User: The target is a Uma2 family endonuclease from Clostridium perfringens: MGVPDAKIYTLDEYNKLRESSKDLYEFIDGEIIKLWSPSTMHQTVALNLGMELKKYFSKSKCKVMLAPYDVFLSKDDIKTDVVIPDISVMCDKSGFDDKRYKGVPTLIGV

The starting antibody Fv is: VH: EVQLVQSGAEVKKPGESLKISCKGSGYSFSISKIGWVRQMPGKGLEWMGVIRPYSSSTRYSPSFQGQVTISADKSISTAYLQWSSLKASDTAMYYCARIQNVRAGSRYYYDMDVWGKGTTVTVSS VL: QSVLTQPPSASGTPGQRVTISCSGSSSNSDGYSVYWYQQLPGTAPKLFIYRNNNRASGVPDRFSGSKSGTSASLAISGLRSEDEADYYCAALDNSSATTVFGTGTKVTVL

Structure prediction before any mutation:
């Protein structure tokens, strides 16, 4: 019986890939997706936008993060999507781990 | 170094079976797809189908559905193309190519980026 | 039944610009991306242009790709004798990786 082209990887398999690879990957609906290296223009735009967001949030408790920075879209360590947004803003600091964010950011830009 | 190493040239007679191979190295074989492409002598490239080796899930071009079997053994990083009964019209060069699911900016793509050198299959009496 | 139509041949003298068209329903679709492959005589195809207009690593900047609402094209500026090859466009479905190849163009350097 052929399996449809659907979710087939587990979060554990994704995590092991991230530990053993130098490439960046996202984990969305069971699919592992390689994050392509940004162009010079992409980097320039992301930095400029990050600077404007940092200025805007400078007097708040929010943090502005640039890629690469793993965002686990749930606090559930077993079932979650993992994204690497170009820019994210986190106003709920309880989601910060040593190396990642667990939860839904206040703002995401890709 | 990402490579796809294909098995050697084959000379066969009509009605014989054949299984040719494509071994990937230098990347995580099971998280990508392998596509198969036929090129008949003096002709263009024809997509035959694609496999996700992790699950053995396949998708065939309508022209090749039921004509060949695409399979994989992820434990040895190898994909296969197989005929149960060869025809003279199967004489061609057969390429495998790696296909990766990627995100660039806000969009998702499949890149067919690395090709094997091909396997020549000759079917004649 | 998508078929990508390319001219069977194109030619130019050294230094000239050669343009190869690639047309068909898949090349104009929002859900497909266009790729260009060079095939030197007796060798496997090699990726030259990915995702409509990006040069692959090691490809000279005289090669450029474009995609419009009507067709895709490959341009070779400053034509050189080593550019004499067959060139194929391909459209890859962004969701399934279903692939359609162009009919191929033989480029001759006069």
């Amino acid at each position: 019986m052929g399996v449809p082209d659907a979710k087939i990887y587990t979060l554990d398999e994704y995590n092991k890939l991230r530990e053993s690879s130098k490439d960046l990957y996202e984990f969305i609906d069971g699919e592992i997706i390689k994050l392509w290296s940004p162009s010079t223009m992409h980097q320039t735009v992301a930095l400029n936008l990050g600077m404007e967001l940092k200025k805007y949030f400078s007097k708040s408790k929010c943090k502005v993060m640039l890629a690469p920075y793993d965002v686990f879209l749930s606090k559930d360590d077993i079932k979650t999507d993992v994204v690497i947004p170009d820019i994210s803003v986190m106003c709920d600091k309880s989601g910060f781990d040593d190396k990642r964010y667990k939860g839904v950011p206040t703002l995401i830009g890709v | 170094e990402v490579q796809l190493v294909q098995s050697g040239a084959e000379v066969k007679k009509p009605g014989e079976s054949l299984k040719i191979s494509c071994k990937g190295s230098g990347y995580s074989f099971s998280i990508s797809k392998i596509g198969w492409v036929r090129q008949m002598p003096g002709k263009g490239l024809e997509w035959m189908g694609v496999i996700r080796p992790y699950s053995s899930s396949t998708r065939y071009s309508p022209s090749f559905q039921g004509q060949v079997t695409i399979s994989a053994d992820k434990s040895i990083s190898t994909a296969y193309l197989q005929w149960s009964s060869l025809k003279a019209s199967d004489t061609a060069m057969y390429y495998c190519a790696r296909i990766q699911n990627v995100r660039a900016g806000s969009r998702y793509y499949y890149d067919m980026d690395v090709w094997g050198k091909g396997t020549t299959v000759t079917v004649s009496s | 039944q998508s078929v990508l139509t390319q001219p069977p041949s194109a030619s130019g003298t050294p230094g000239q610009r050669v343009t190869i068209s690639c047309s068909g329903s898949s090349s104009n679709s929002d859900g497909y991306s266009v790729y260009w492959y060079q095939q030197l005589p007796g060798t496997a195809p090699k990726l030259f242009i990915y995702r409509n207009n990006n040069r692959a690593s090691g490809v000279p900047d005289r090669f450029s790709g474009s995609k419009s609402g009507t067709s895709a094209s490959l341009a070779i500026s400053g034509l050189r004798s080593e550019d004499e090859a067959d060139y194929y466009c391909a459209a890859l479905d962004n969701s399934s990786a279903t692939t359609v190849f162009g009919t191929g163009t033989k480029v001759t350097v006069l």

Where do they meet?

Reply: Structures and effects on binding are all computed predictions, not measurements. Numbering is sequential along each chain; HC and LC mark antibody residues, and unmarked residues are the target's.

HC CDR-H3 pairs backbone to backbone with Lys34 and Trp36 and covers Ile28 and Ile33. CDR-H1 and CDR-H2 meet the loop around Tyr9 and the helical residues Glu13 and Leu17. The LC leans on Trp36.

User: What happens with HC S30D and A104I?

Reply: The variant underperforms badly in silico. HC Ser30 makes a backbone hydrogen bond to Tyr9, and HC Ala104 rests on Trp36. Added charge or bulk may fit poorly, but no reliable pose emerges to show which.

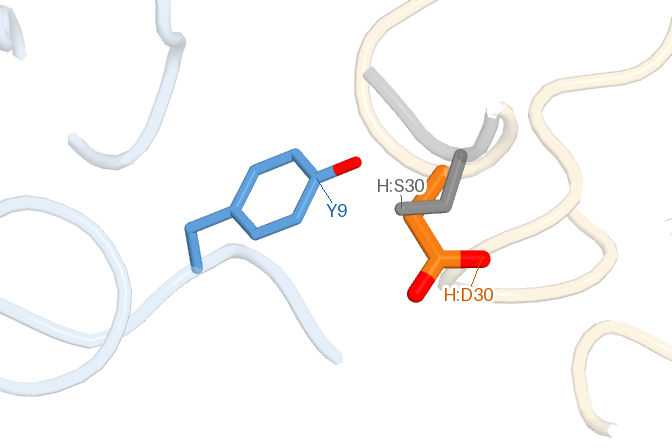
HC S30D beside Tyr9, with the old side chain gray, the new one orange and target residues blue. Each close-up shows one of several predicted models, with close polar atoms joined by dashes; some don't hold up in repeat predictions, and the text doesn't count them.

User: And HC S55Y and G105S with LC Y50W?

Reply: It is far inferior by the score. HC Ser55 has no stable contact, HC Gly105 grazes His42, and framework residue LC Tyr50 lies against Trp36. All three grow, so crowding is plausible, though the binding position is uncertain.

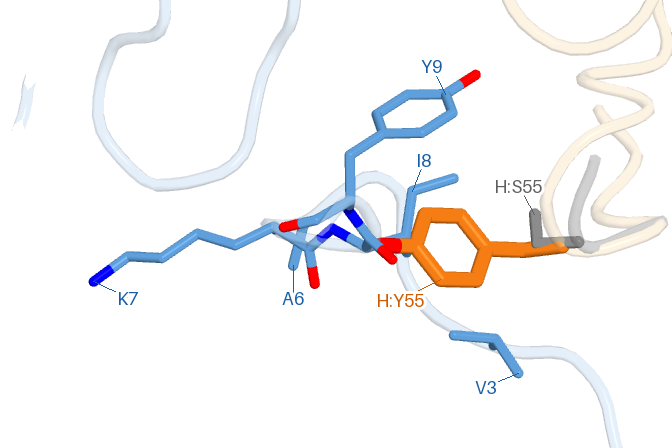
HC S55Y near Lys7, Ile8 and Tyr9, overlaid on the earlier pose.

User: What about HC R59P, Q100M and R103Y?

Reply: The modelled interaction gets much weaker, with no dependable pose. HC Arg59 and Gln100 make little or no contact. HC Arg103, however, forms a salt bridge with Glu26, packs against Leu35, and hydrogen-bonds to the backbones of Lys34, Trp36 and Ile84. Tyrosine lacks its charge, making that mutation a likely culprit.

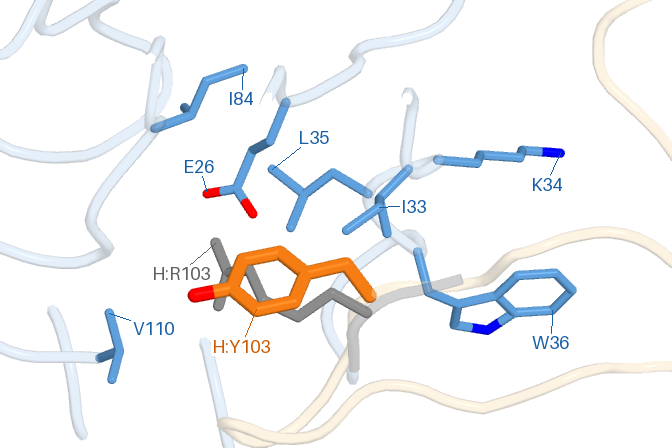
HC R103Y near Glu26, Leu35 and Ile84, overlaid on the earlier pose.

User: How do HC A104V and S106L fare?

Reply: They underperform heavily in silico. HC Ser106 only brushes Val110, and the new side chains cannot be placed with confidence. Valine echoes isoleucine at HC 104, suggesting little room for branching beside Trp36, although neither appears alone.

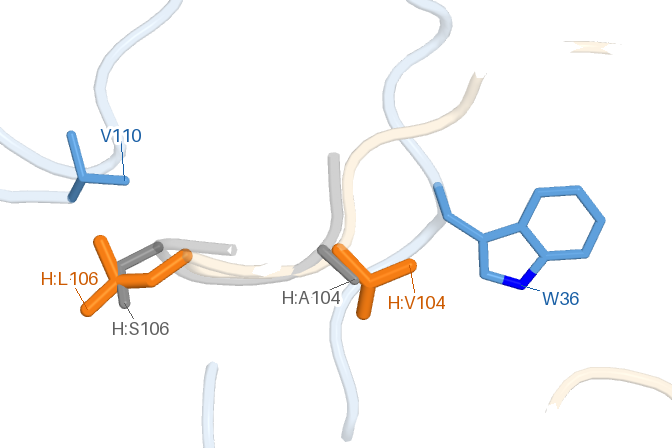
HC A104V and S106L with Trp36 and Val110.

User: HC Y54L with S106T?

Reply: This pair is inferior by the score. HC Tyr54 packs against Tyr9 and hydrogen-bonds to Glu13; leucine has no hydroxyl and settles against Lys7, Ile8 and Tyr9. The salt bridge from HC Lys33 to Asp5 also goes. New packing of HC Thr106 on Val110 and HC Ile31 on Tyr9 apparently does not compensate.

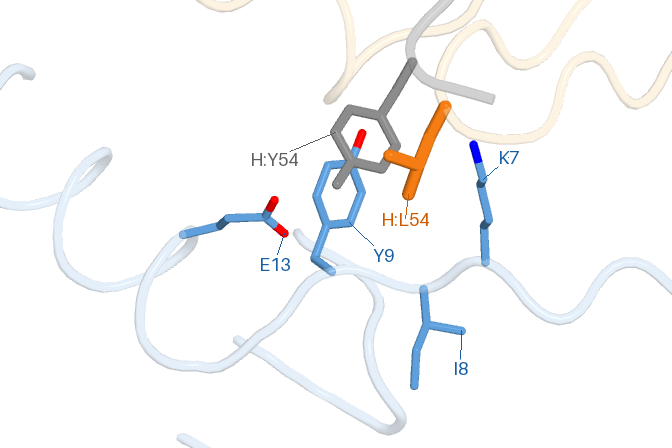
HC Y54L among Lys7, Ile8, Tyr9 and Glu13.

User: What comes of HC Y108D and LC Y50F?

Reply: The modelled interaction gets weaker. HC Tyr108 covers Ile28 and Ile33, a greasy patch that a short, charged aspartate should suit poorly. LC Phe50 keeps a ring that could meet Trp36, but the pose is too uncertain to check.

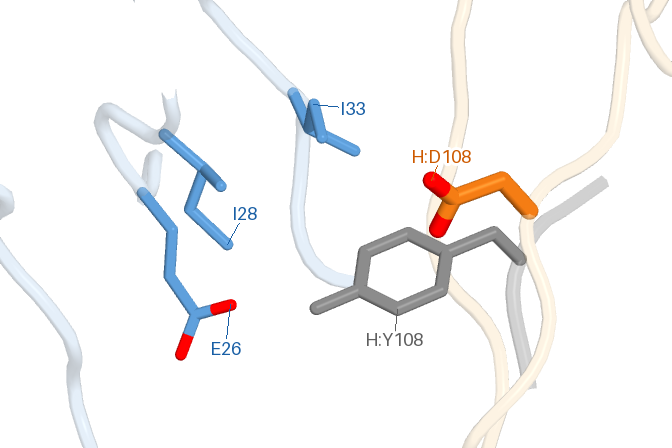
HC Y108D near Glu26, Ile28 and Ile33.

User: And HC R103L with Y110L?

Reply: By the score, this is far inferior, and no convincing pose appears. HC Tyr110 only skims Glu31. Like tyrosine, leucine at HC 103 cannot form the Glu26 salt bridge, which again points to the arginine.

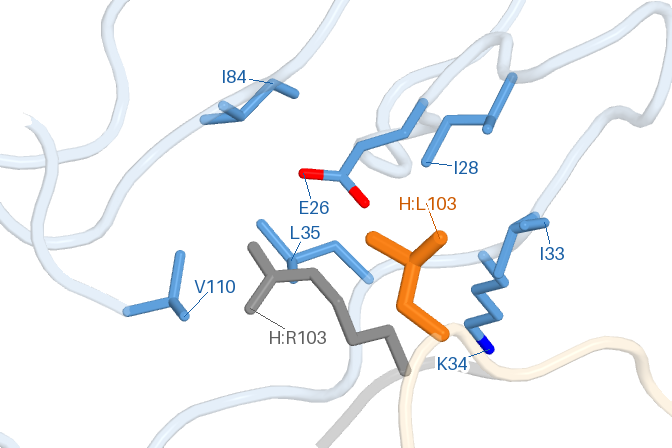
HC R103L near Glu26, Leu35 and Ile84, overlaid on the earlier pose.

User: What about HC Y108F and LC Y50I?

Reply: This variant outperforms the start by a wide margin in silico and becomes the current lead. HC Phe108 still covers Ile28 and Ile33, which need no hydroxyl, while LC Ile50 lacks steady contact with Trp36 in this model. HC Tyr54 gains Lys7 packing and a hydrogen bond to the Ile8 backbone, and HC Lys33 loses Asp5. These contacts do not readily explain so large a gain, and both mutations carry forward without separate credit.

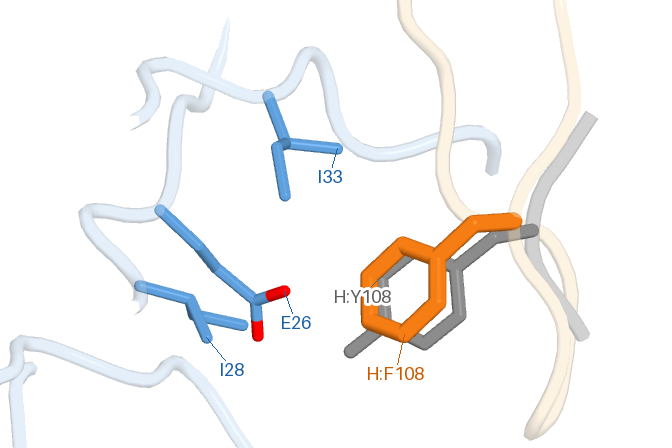
HC Y108F near Glu26, Ile28 and Ile33.

User: On that lead, what do HC R52Y, V102I and G105N do?

Reply: The modelled interaction becomes far weaker, leaving no trustworthy pose. HC Arg52 forms salt bridges with Asp5 and Glu31, which tyrosine cannot replace. Enlarging HC Val102 against Trp36, or HC Gly105 near Val110, may also contribute.

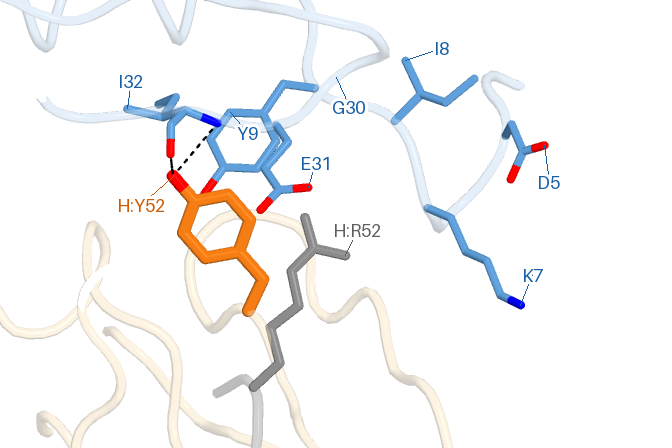
HC R52Y near Asp5, Tyr9 and Glu31.

User: HC R59Y with LC I50T and R51L?

Reply: It substantially underperforms the current lead in silico. HC Tyr59 gains only a glancing touch of Gly2 and Val3, and LC Thr50 makes no lasting contact. The clearest loss is in CDR-L2, where LC Arg51 packs against Trp36 and leucine does not.

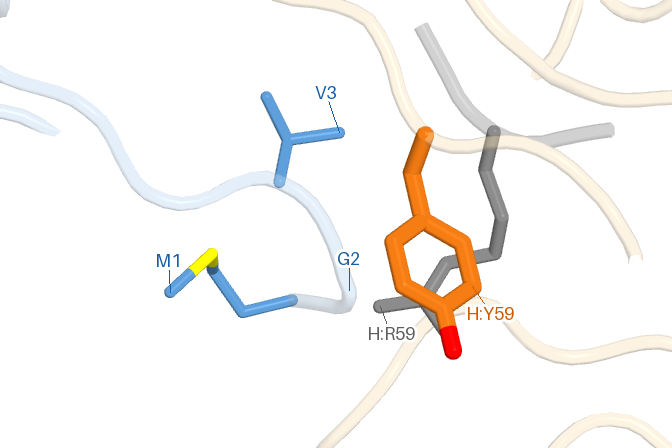
HC R59Y near Met1, Gly2 and Val3.

User: And HC S55D with LC R51I?

Reply: The pair is greatly inferior by the score. HC Ser55 touches Lys7 in the current lead, but aspartate does not, despite its complementary charge. LC Ile51 loses Trp36. Contacts gained with Glu31, Ile32 and Lys34 seem insufficient to offset this.

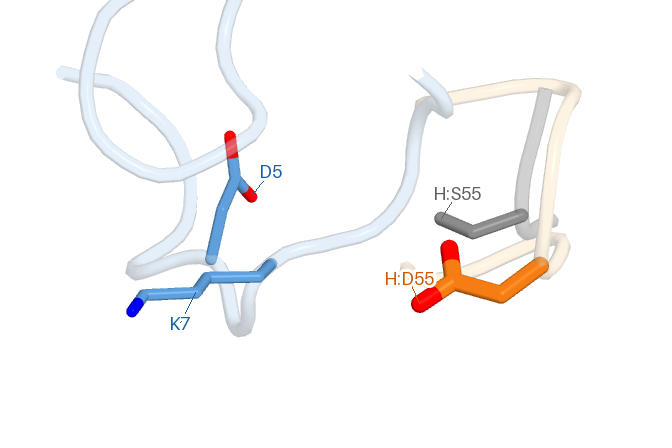
HC S55D near Asp5 and Lys7.

User: How about HC Y54F and S106N with LC R51F?

Reply: The modelled interaction weakens sharply. HC Phe54 keeps the packing but loses the hydrogen bonds to Glu13 and the Ile8 backbone, while HC Asn106 still just brushes Val110. Even an aromatic ring at LC 51 misses Trp36. Arginine's reach and flat, charged tip may suit the indole better than any of these hydrophobic replacements.

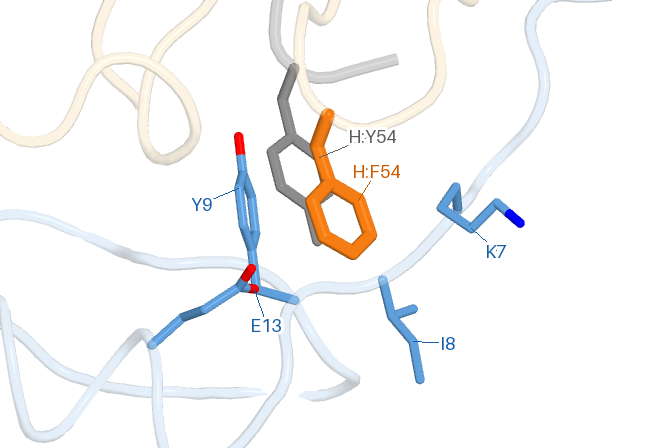
HC Y54F among Lys7, Ile8, Tyr9 and Glu13.

User: What follows from HC S30W, S55T and T58V?

Reply: The variant is superior by the score and takes over as the current lead, carrying all three mutations. HC Trp30 keeps the backbone bond to Tyr9 and spreads its ring across Tyr9, Glu13, Leu17 and Ile32. HC Thr55 grazes Ile8, and HC Val58 makes no stable contact. HC Arg52 gains a hydrogen bond to Tyr9, while HC Tyr54 loses its bond to Ile8. The surface buried by tryptophan is the likeliest explanation, though it is not isolated.

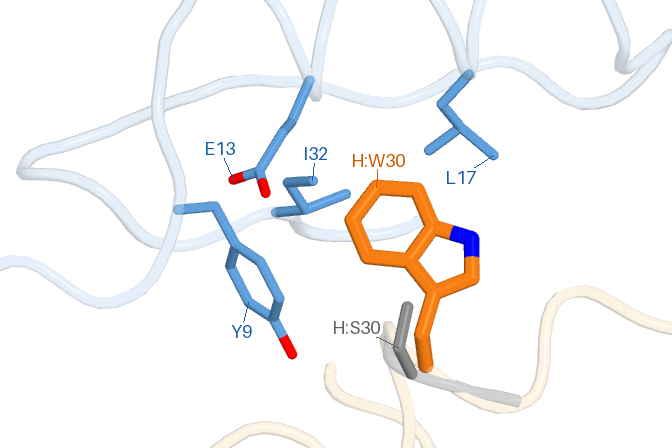
HC S30W with Tyr9, Glu13, Leu17 and Ile32.

User: And HC I31F, R52N and N101R?

Reply: In silico, they underperform the current lead severely. HC Phe31 leaves Tyr25 and takes up Tyr9 and Glu13, while HC Trp30 loses most of its packing, suggesting the rings compete. HC Asn52 gives up Ile8 and the Glu31 salt bridge. HC Arg101 forms its own bridge to Glu31, in place of asparagine's hydrogen bond, without rescuing the variant.

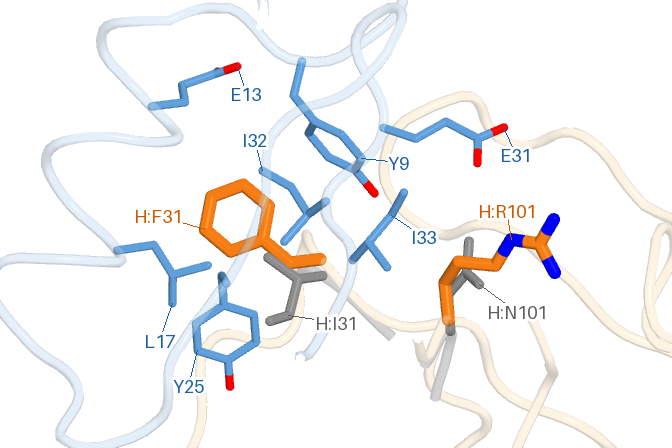
HC N101R and I31F near Tyr9, Leu17, Tyr25 and Glu31.

User: What about HC W30M, G105I and D111V?

Reply: The modelled interaction gets much weaker. HC Met30 retains only Tyr9, losing Glu13, Leu17 and Ile32, consistent with a broad ring filling this surface better. HC Ile105 merely skims His42 and Val110, and HC Val111 loses a faint touch of Trp36. Packing by HC Asn101 and LC Arg51 also disappears.

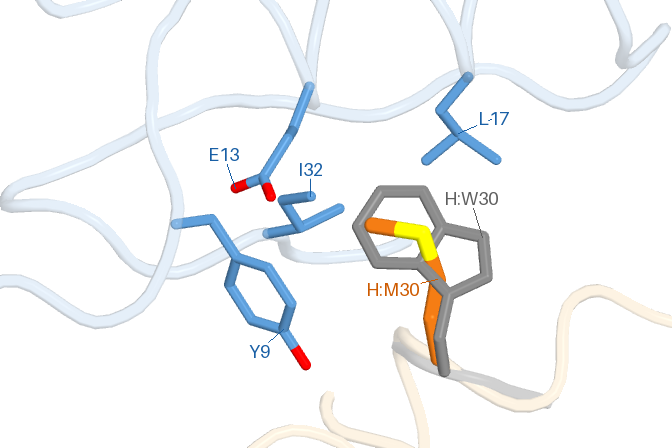
HC W30M with Tyr9, Glu13, Leu17 and Ile32.

User: Which design is best overall, and what does this target want?

Reply: The best combines HC S30W, S55T, T58V and Y108F with LC Y50I, and far outperforms the start in silico: VH: EVQLVQSGAEVKKPGESLKISCKGSGYSFWISKIGWVRQMPGKGLEWMGVIRPYTSSVRYSPSFQGQVTISADKSISTAYLQWSSLKASDTAMYYCARIQNVRAGSRFYYDMDVWGKGTTVTVSS VL: QSVLTQPPSASGTPGQRVTISCSGSSSNSDGYSVYWYQQLPGTAPKLFIIRNNNRASGVPDRFSGSKSGTSASLAISGLRSEDEADYYCAALDNSSATTVFGTGTKVTVL

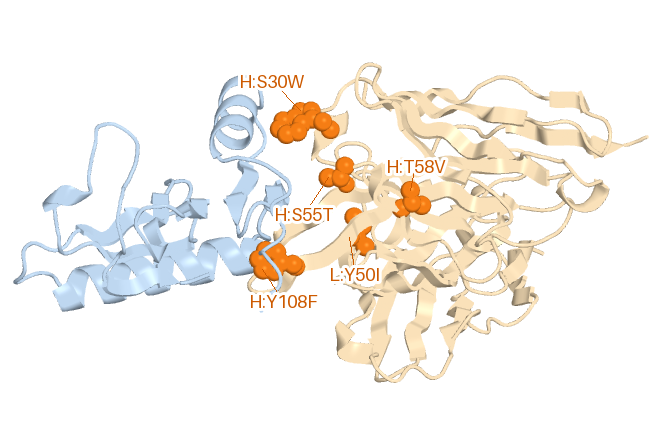
The final complex, with the target pale blue, the binder pale orange and side chains that differ from the start as orange spheres.

Mutations always come in groups, so individual preferences are inferences. The predictions favor a broad aromatic at HC 30 over Tyr9, Leu17 and Ile32, with a compact isoleucine at HC 31. They favor phenylalanine at HC 108 over Ile28 and Ile33, and tyrosine at HC 54 to hydrogen-bond with Glu13.

Arginines at HC 52 and 103 suit Glu31 and Glu26, while HC 101 and 103 hold the backbone pairing with the target. Trp36 is best surrounded by HC Val102, HC Ala104, LC Arg51 and LC Ile50, which does reach it in the final model.

The predictions argue against replacing those three arginines, removing the HC 54 hydroxyl, putting aspartate at HC 30, 55 or 108, and enlarging HC Ala104 or Gly105.